A minibinder for a ribonuclease P protein

A phenylalanine on a helix, among aliphatic side chains and many lysines, marked the site studied on the protein component of ribonuclease P from an Actinomycetota bacterium. All structures and outcomes here were computed, and none was measured.

Target sequence: MDVKILVFKGKQEIKFETLKKSSDFIKLNKEGKFIECGNFKLIILKSNQDIGRLRLGYIISKKIGKAVARNRIKRLIKEVFRNLEKENTVSYDILFIAKKSICNLSYPDLKNQITKSVQPILH

Starting binder, 63 residues: QENYDLDEILDIAEDLLDKLMEQTGGDFEKVREMIKPFKKSNSEFMTQVGKIAMILLEDEEEQ

Computed backbone of the complex, before any changes:
């Protein structure tokens, strides 16, 4: 087996979803770990399961911009989280809370900041 | 169990927070006390509204 097969297997076994359920939000807010990241905040809840899953929710205030701009930011955040290295047997629920200053970041800067903040928690 | 879209709850929480900030003249302590009952609502929808409004309030306070 080579490195490509292991990375591909992890990606194939990791389900990426949008966090939408009220019960999941309540649990995440109650039990999750808050991480302050300067241009955003995160709430992360890790659980060990047989099937890895990443669920991502967004709090992107209307004060940040118009709907088109906010949806673009959501797409960029989603792409960064989708590409992070993750254990395929661990599930994560993540709430991303954007600050207005996030609009000043390029995609590489946003990717770097998310990676630095999240990767140590994901292992 | 009710399945709510987080964007819809964010919209309502922001509107609630804006109204309370206007009503209190920007008094974070009063707004916080006015949001607390929503977080303990029997309605899961209003509980989420209250919790998100509190997160937004705390974020605003820190800046």

In this first baseline, the binder's first and third helices met target Phe25 and Ile59, while its acidic residues paired with target Lys41, Lys62, Lys63 and Lys74. Each round mutated the baseline, the best design so far.

1. The Gln48Asp + Ile52Tyr variant was expected to bind far more weakly than the baseline. Binder Gln48 had hydrogen-bonded to the backbone of target Ser22 and touched Phe25 and Ile26, while binder Ile52 had rested against target Phe25 and Ile59. The variant could not be placed reliably, so misplaced charge or crowding beside the phenylalanine remained conjecture.

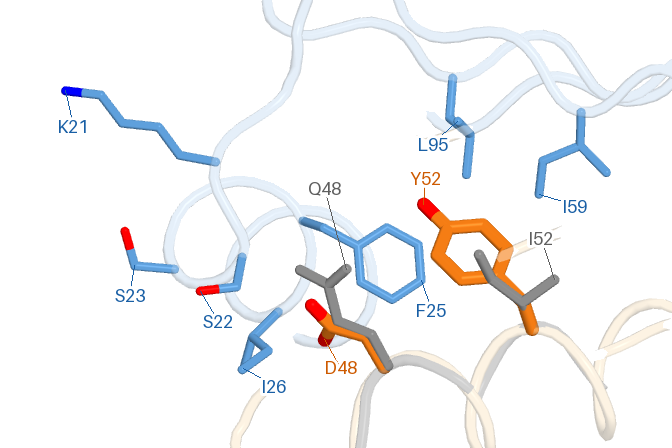
Gln48Asp + Ile52Tyr overlaid on the earlier pose near target Ser22, Phe25, Ile26 and Ile59, with old side chains gray, new ones orange and target residues blue. Each close-up shows one of several predicted models, with close polar atoms joined by dashes; some don't hold up in repeat predictions, and the text doesn't count them.

2. With Glu44Tyr + Ile55Asp in place, predicted binding weakened. Binder Glu44 had hydrogen-bonded to target Ser22, and binder Ile55 had touched target Ile97. No dependable pose emerged, but burying a carboxylate against hydrocarbon was a plausible cost.

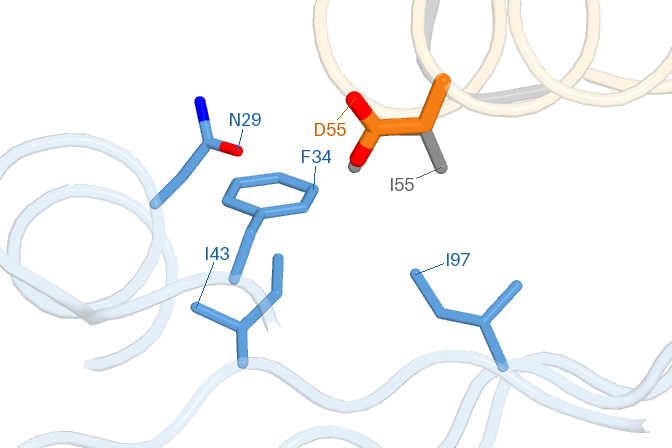
Ile55Asp overlaid on the earlier pose near target Phe34, Ile43 and Ile97.

3. Where Gln1Tyr + Asp7Glu was introduced, modelled affinity was about the same, and the baseline stayed. Binder Tyr1 only grazed target Ser23, where glutamine had rested, although binder Asn3 and Tyr4 gained hydrogen bonds nearby. Binder Glu7 preserved the salt bridge to target Lys74, suggesting that this flexible lysine accepted either acid.

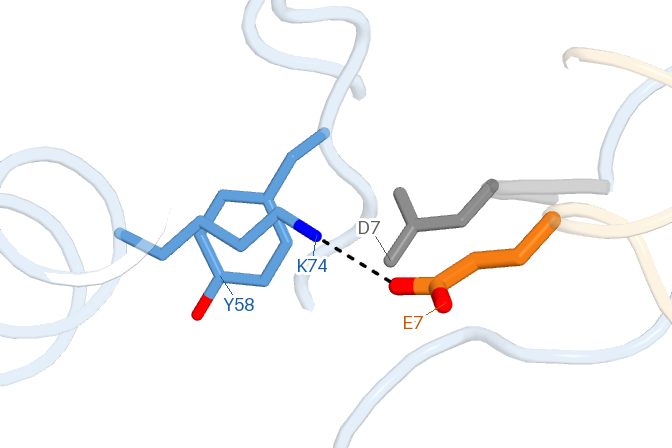
Asp7Glu beside target Tyr58 and Lys74.

4. Predicted affinity for Asp15Glu + Ile55Asn went down. Binder Asp15 had paired with target Lys62, and binder Ile55 had met target Ile97. The new pose was uncertain. Since the first mutation conserved charge, a polar amide facing a nonpolar surface seemed the likelier cause.

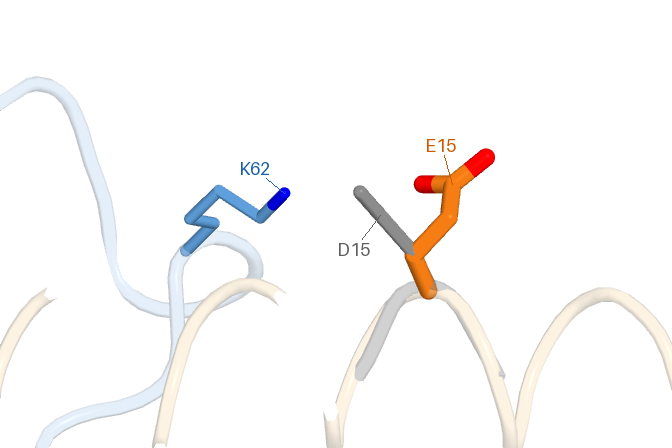
Asp15Glu overlaid on the earlier pose beside target Lys62.

5. When the binder carried Leu10Ile + Glu14Asp, its computed affinity rose, and this became the baseline. Binder Ile10 kept leucine's contact with target Ile59 but not Ile60. Binder Asp14 retained glutamate's hydrogen bonds to target Ser61 and the Lys62 backbone, adding a salt bridge to Lys63. The shorter acid may have fitted this loop better, though neither mutation was tested alone.

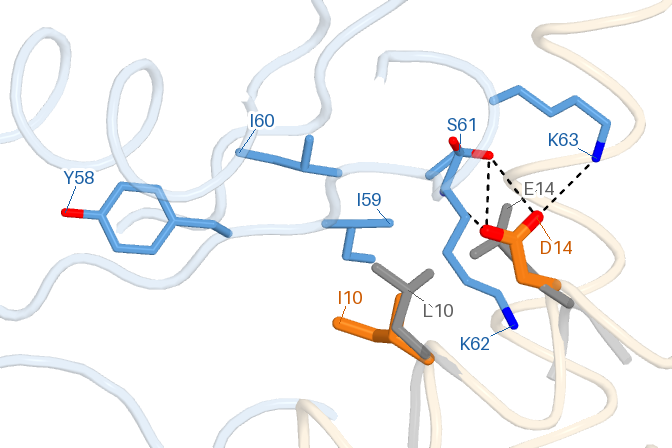
Leu10Ile + Glu14Asp along target Ile59, Ile60, Ser61, Lys62 and Lys63.

6. One would have expected Asp14Ala + Glu62Gln to bind far more weakly than the baseline. Alanine lost all of aspartate's bonds to the target loop from Ser61 to Lys63. Binder Gln62 removed a like-charge approach to target Glu36 but gave up salt bridges to Lys41 and Lys99. Either lost acid could have mattered.

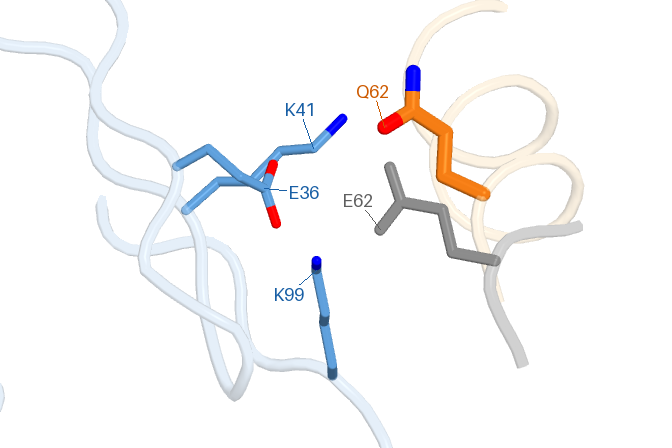
Glu62Gln among target Glu36, Lys41 and Lys99.

7. With Tyr4Glu + Asp59Glu, predicted binding was much the same, and neither was kept. Binder residue 4 retained a backbone-to-backbone hydrogen bond with target Ser22, which required no particular side chain. Binder Glu59 formed a salt bridge with target Lys41, which aspartate had only brushed in this baseline. Loss of the bridge from binder Asp7 to target Lys74 may have offset the gain.

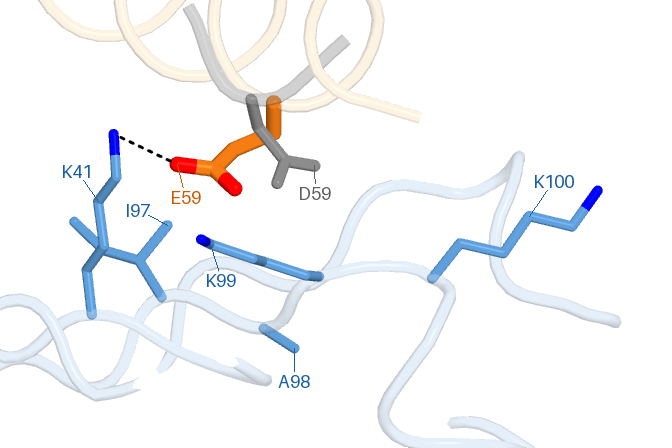
Asp59Glu near target Lys41, Ile97 and Lys99.

8. Where Leu6Thr + Ile52Tyr was made, modelled affinity fell sharply. Both original side chains had lain against target Phe25, and the variant had no trustworthy placement. Tyrosine at binder position 52 had now accompanied two large losses, suggesting limited room, although each time another mutation shared the suspicion.

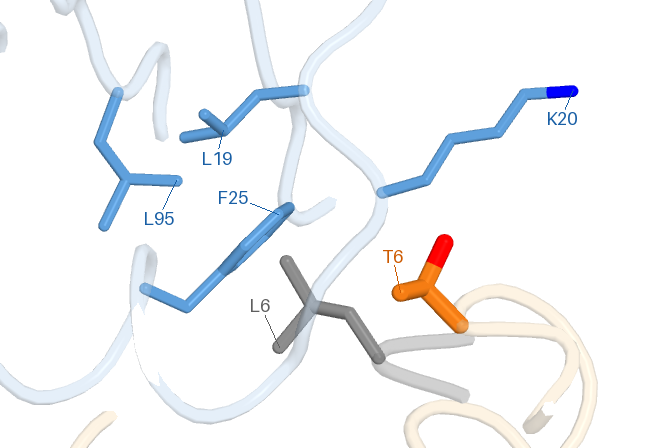
Leu6Thr near target Leu19, Lys20, Phe25 and Leu95.

9. Predicted affinity for Asp7His + Asp11Asn declined. Histidine reduced the salt bridge with target Lys74 to a glancing contact, and asparagine lost aspartate's faint contact with target Lys62. Removing negative charge probably weakened attraction to this basic surface.

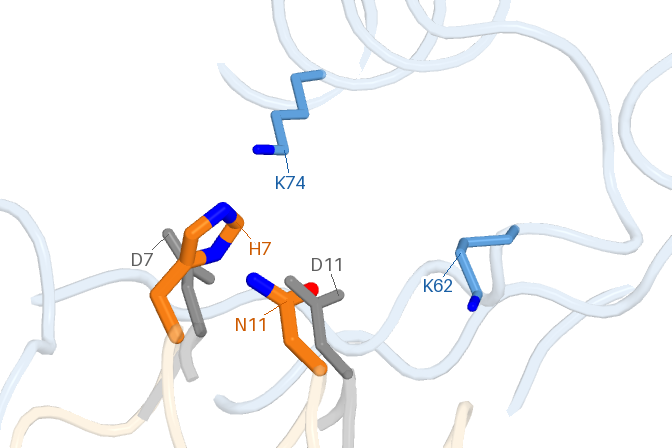
Asp7His + Asp11Asn opposite target Lys62 and Lys74.

10. When the binder carried Asp14Glu + Glu60Trp, computed affinity fell. Binder Glu14 kept the loop hydrogen bonds but lost the salt bridge to target Lys63. Binder Trp60 still touched that lysine and added a hydrogen bond to target Ser61, at the price of a negative charge. As in round 5, aspartate appeared preferable at binder position 14.

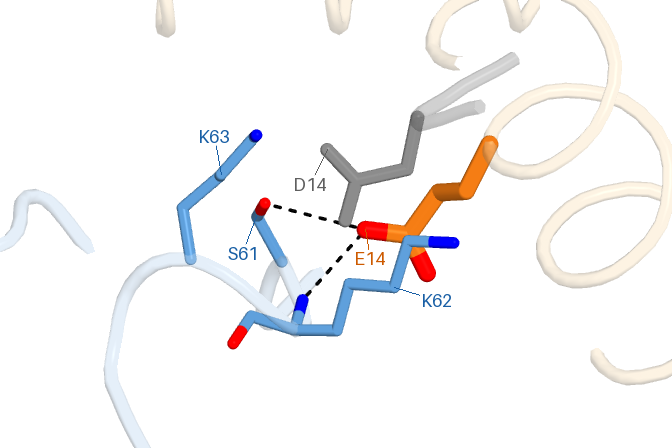
Asp14Glu beside target Ser61, Lys62 and Lys63.

11. The Glu2Trp + Ile55Met variant was expected to bind more weakly than the baseline. Binder residue 2 lost its backbone hydrogen bond to target Ser22. Methionine touched target Phe34 but abandoned isoleucine's contacts with Phe25 and Ile97, hinting that hydrophobic character needed a suitable shape as well.

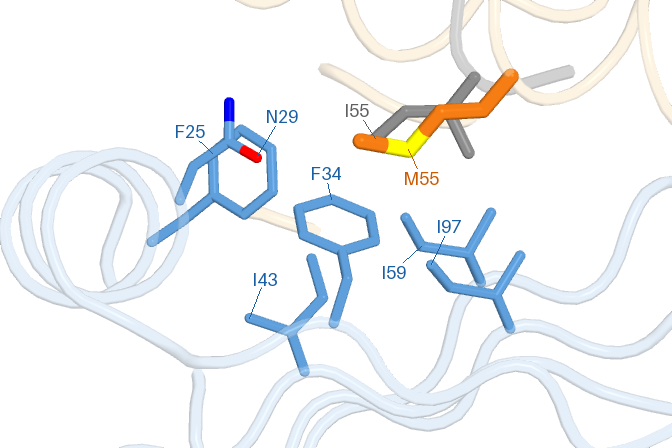
Ile55Met among target Phe25, Phe34, Ile43 and Ile97.

12. With Lys51Ile + Ile55Trp in place, predicted binding improved, and both entered the baseline. Binder Ile51 kept lysine's contact with target Phe25 and added Asn29, while removing a positive charge near a basic target. Binder Trp55 retained target Phe25 and Ile97 and also reached Phe34, Ile43, Ile59 and Leu95. The broad indole plausibly filled this nonpolar patch, though its contribution was not isolated.

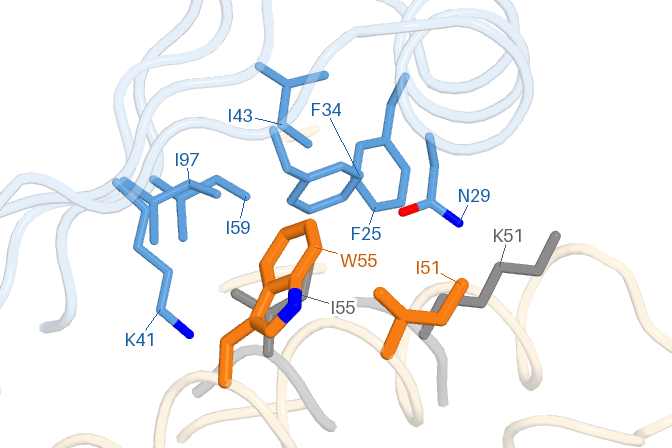
Lys51Ile + Ile55Trp with target Phe25, Asn29, Phe34, Ile43, Ile59 and Ile97.

13. Where Glu2Thr + Asn3Leu was introduced, modelled affinity dropped. The backbone of binder Glu2 had hydrogen-bonded to target Ser22, and binder Asn3 to both backbone and side chain of target Ser23. Neither replacement held a steady contact, consistent with leucine having no polar side-chain group to offer.

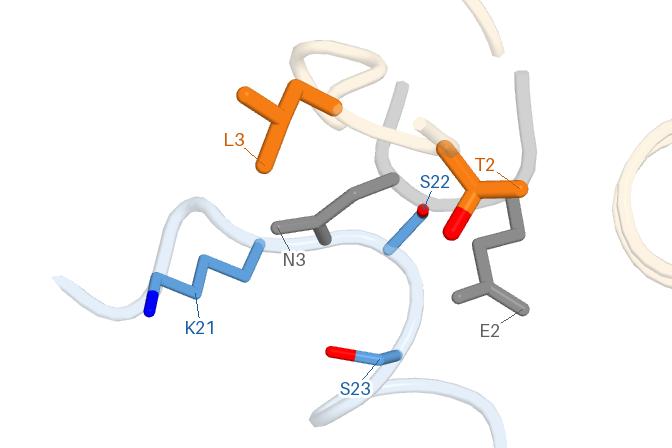
Glu2Thr + Asn3Leu near target Lys21, Ser22 and Ser23.

14. Predicted affinity for Asn3Asp + Gln48His went down. Binder Asp3 extended asparagine's hydrogen bonding from target Ser23 to Ser22. Binder His48 kept glutamine's contacts with target Phe25 and Ile26 and added Ser22. Although binder Ile51 lost touch with target Asn29, the contacts did not readily explain the decline.

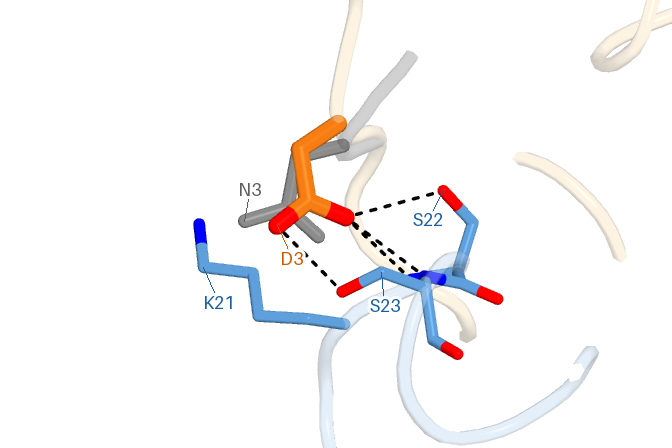
Asn3Asp beside target Lys21, Ser22 and Ser23.

15. When the binder carried Gln48Asp + Trp55Phe, computed affinity fell steeply. The smaller ring retained target Phe34, Ile43 and Ile97 but no longer reached Phe25, Ile59 or Leu95. Binder Asp48 set a charge against target Phe25 and Ile26, where a neutral amide had been. Both could have contributed, and Gln48Asp had also accompanied the large loss in round 1.

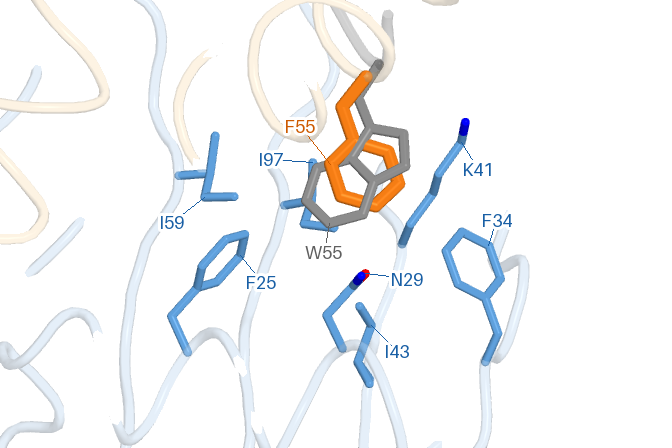
Trp55Phe among target Phe25, Phe34, Ile43, Ile59 and Ile97.

16. One would have expected Asn3Asp + Leu56Phe to bind more tightly than the baseline, and both were kept. Binder Asp3 again hydrogen-bonded to target Ser22 and Ser23. Binder Phe56 preserved leucine's contact with target Ser61 and reached Ile59, plausibly extending the hydrophobic interface. Since round 14 shared Asn3Asp, the contrast pointed to a benefit from Leu56Phe, a penalty from Gln48His, or both.

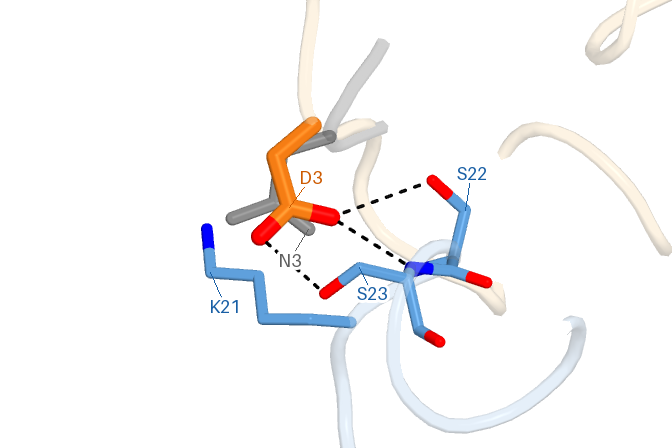
Asn3Asp with target Lys21, Ser22 and Ser23.

The round 16 variant was the best overall, predicted to bind far better than the start, with a confidently modelled interface. It carried Asn3Asp + Leu10Ile + Glu14Asp + Lys51Ile + Ile55Trp + Leu56Phe.

Final sequence: QEDYDLDEIIDIADDLLDKLMEQTGGDFEKVREMIKPFKKSNSEFMTQVGIIAMWFLEDEEEQ

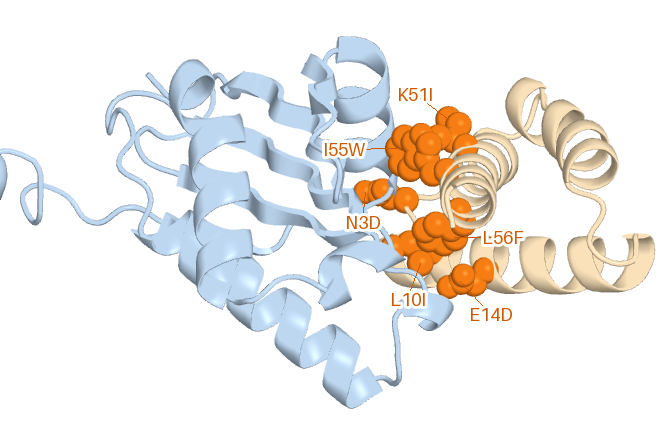
The final complex, with the target pale blue, the binder pale orange and side chains that differ from the start as orange spheres.

The predictions favored a hydrophobic center, with binder Trp55 spanning target Phe25, Phe34, Ile43, Ile59 and Ile97, supported by binder Leu6, Ile10, Ile51, Ile52 and Phe56 and the neutral Gln48. Around it they favored acids, notably a short one at binder position 14 for the target loop from Ser61 to Lys63, with others facing the surrounding lysines. At binder position 3, a small hydrogen-bonding side chain suited target Ser22 and Ser23.

The predictions argued against stripping those acids, making binder position 3 nonpolar, or placing aspartate or histidine at 48, tyrosine at 52, or smaller or polar side chains at 55. Because mutations always came in pairs, each single-position preference remained an inference.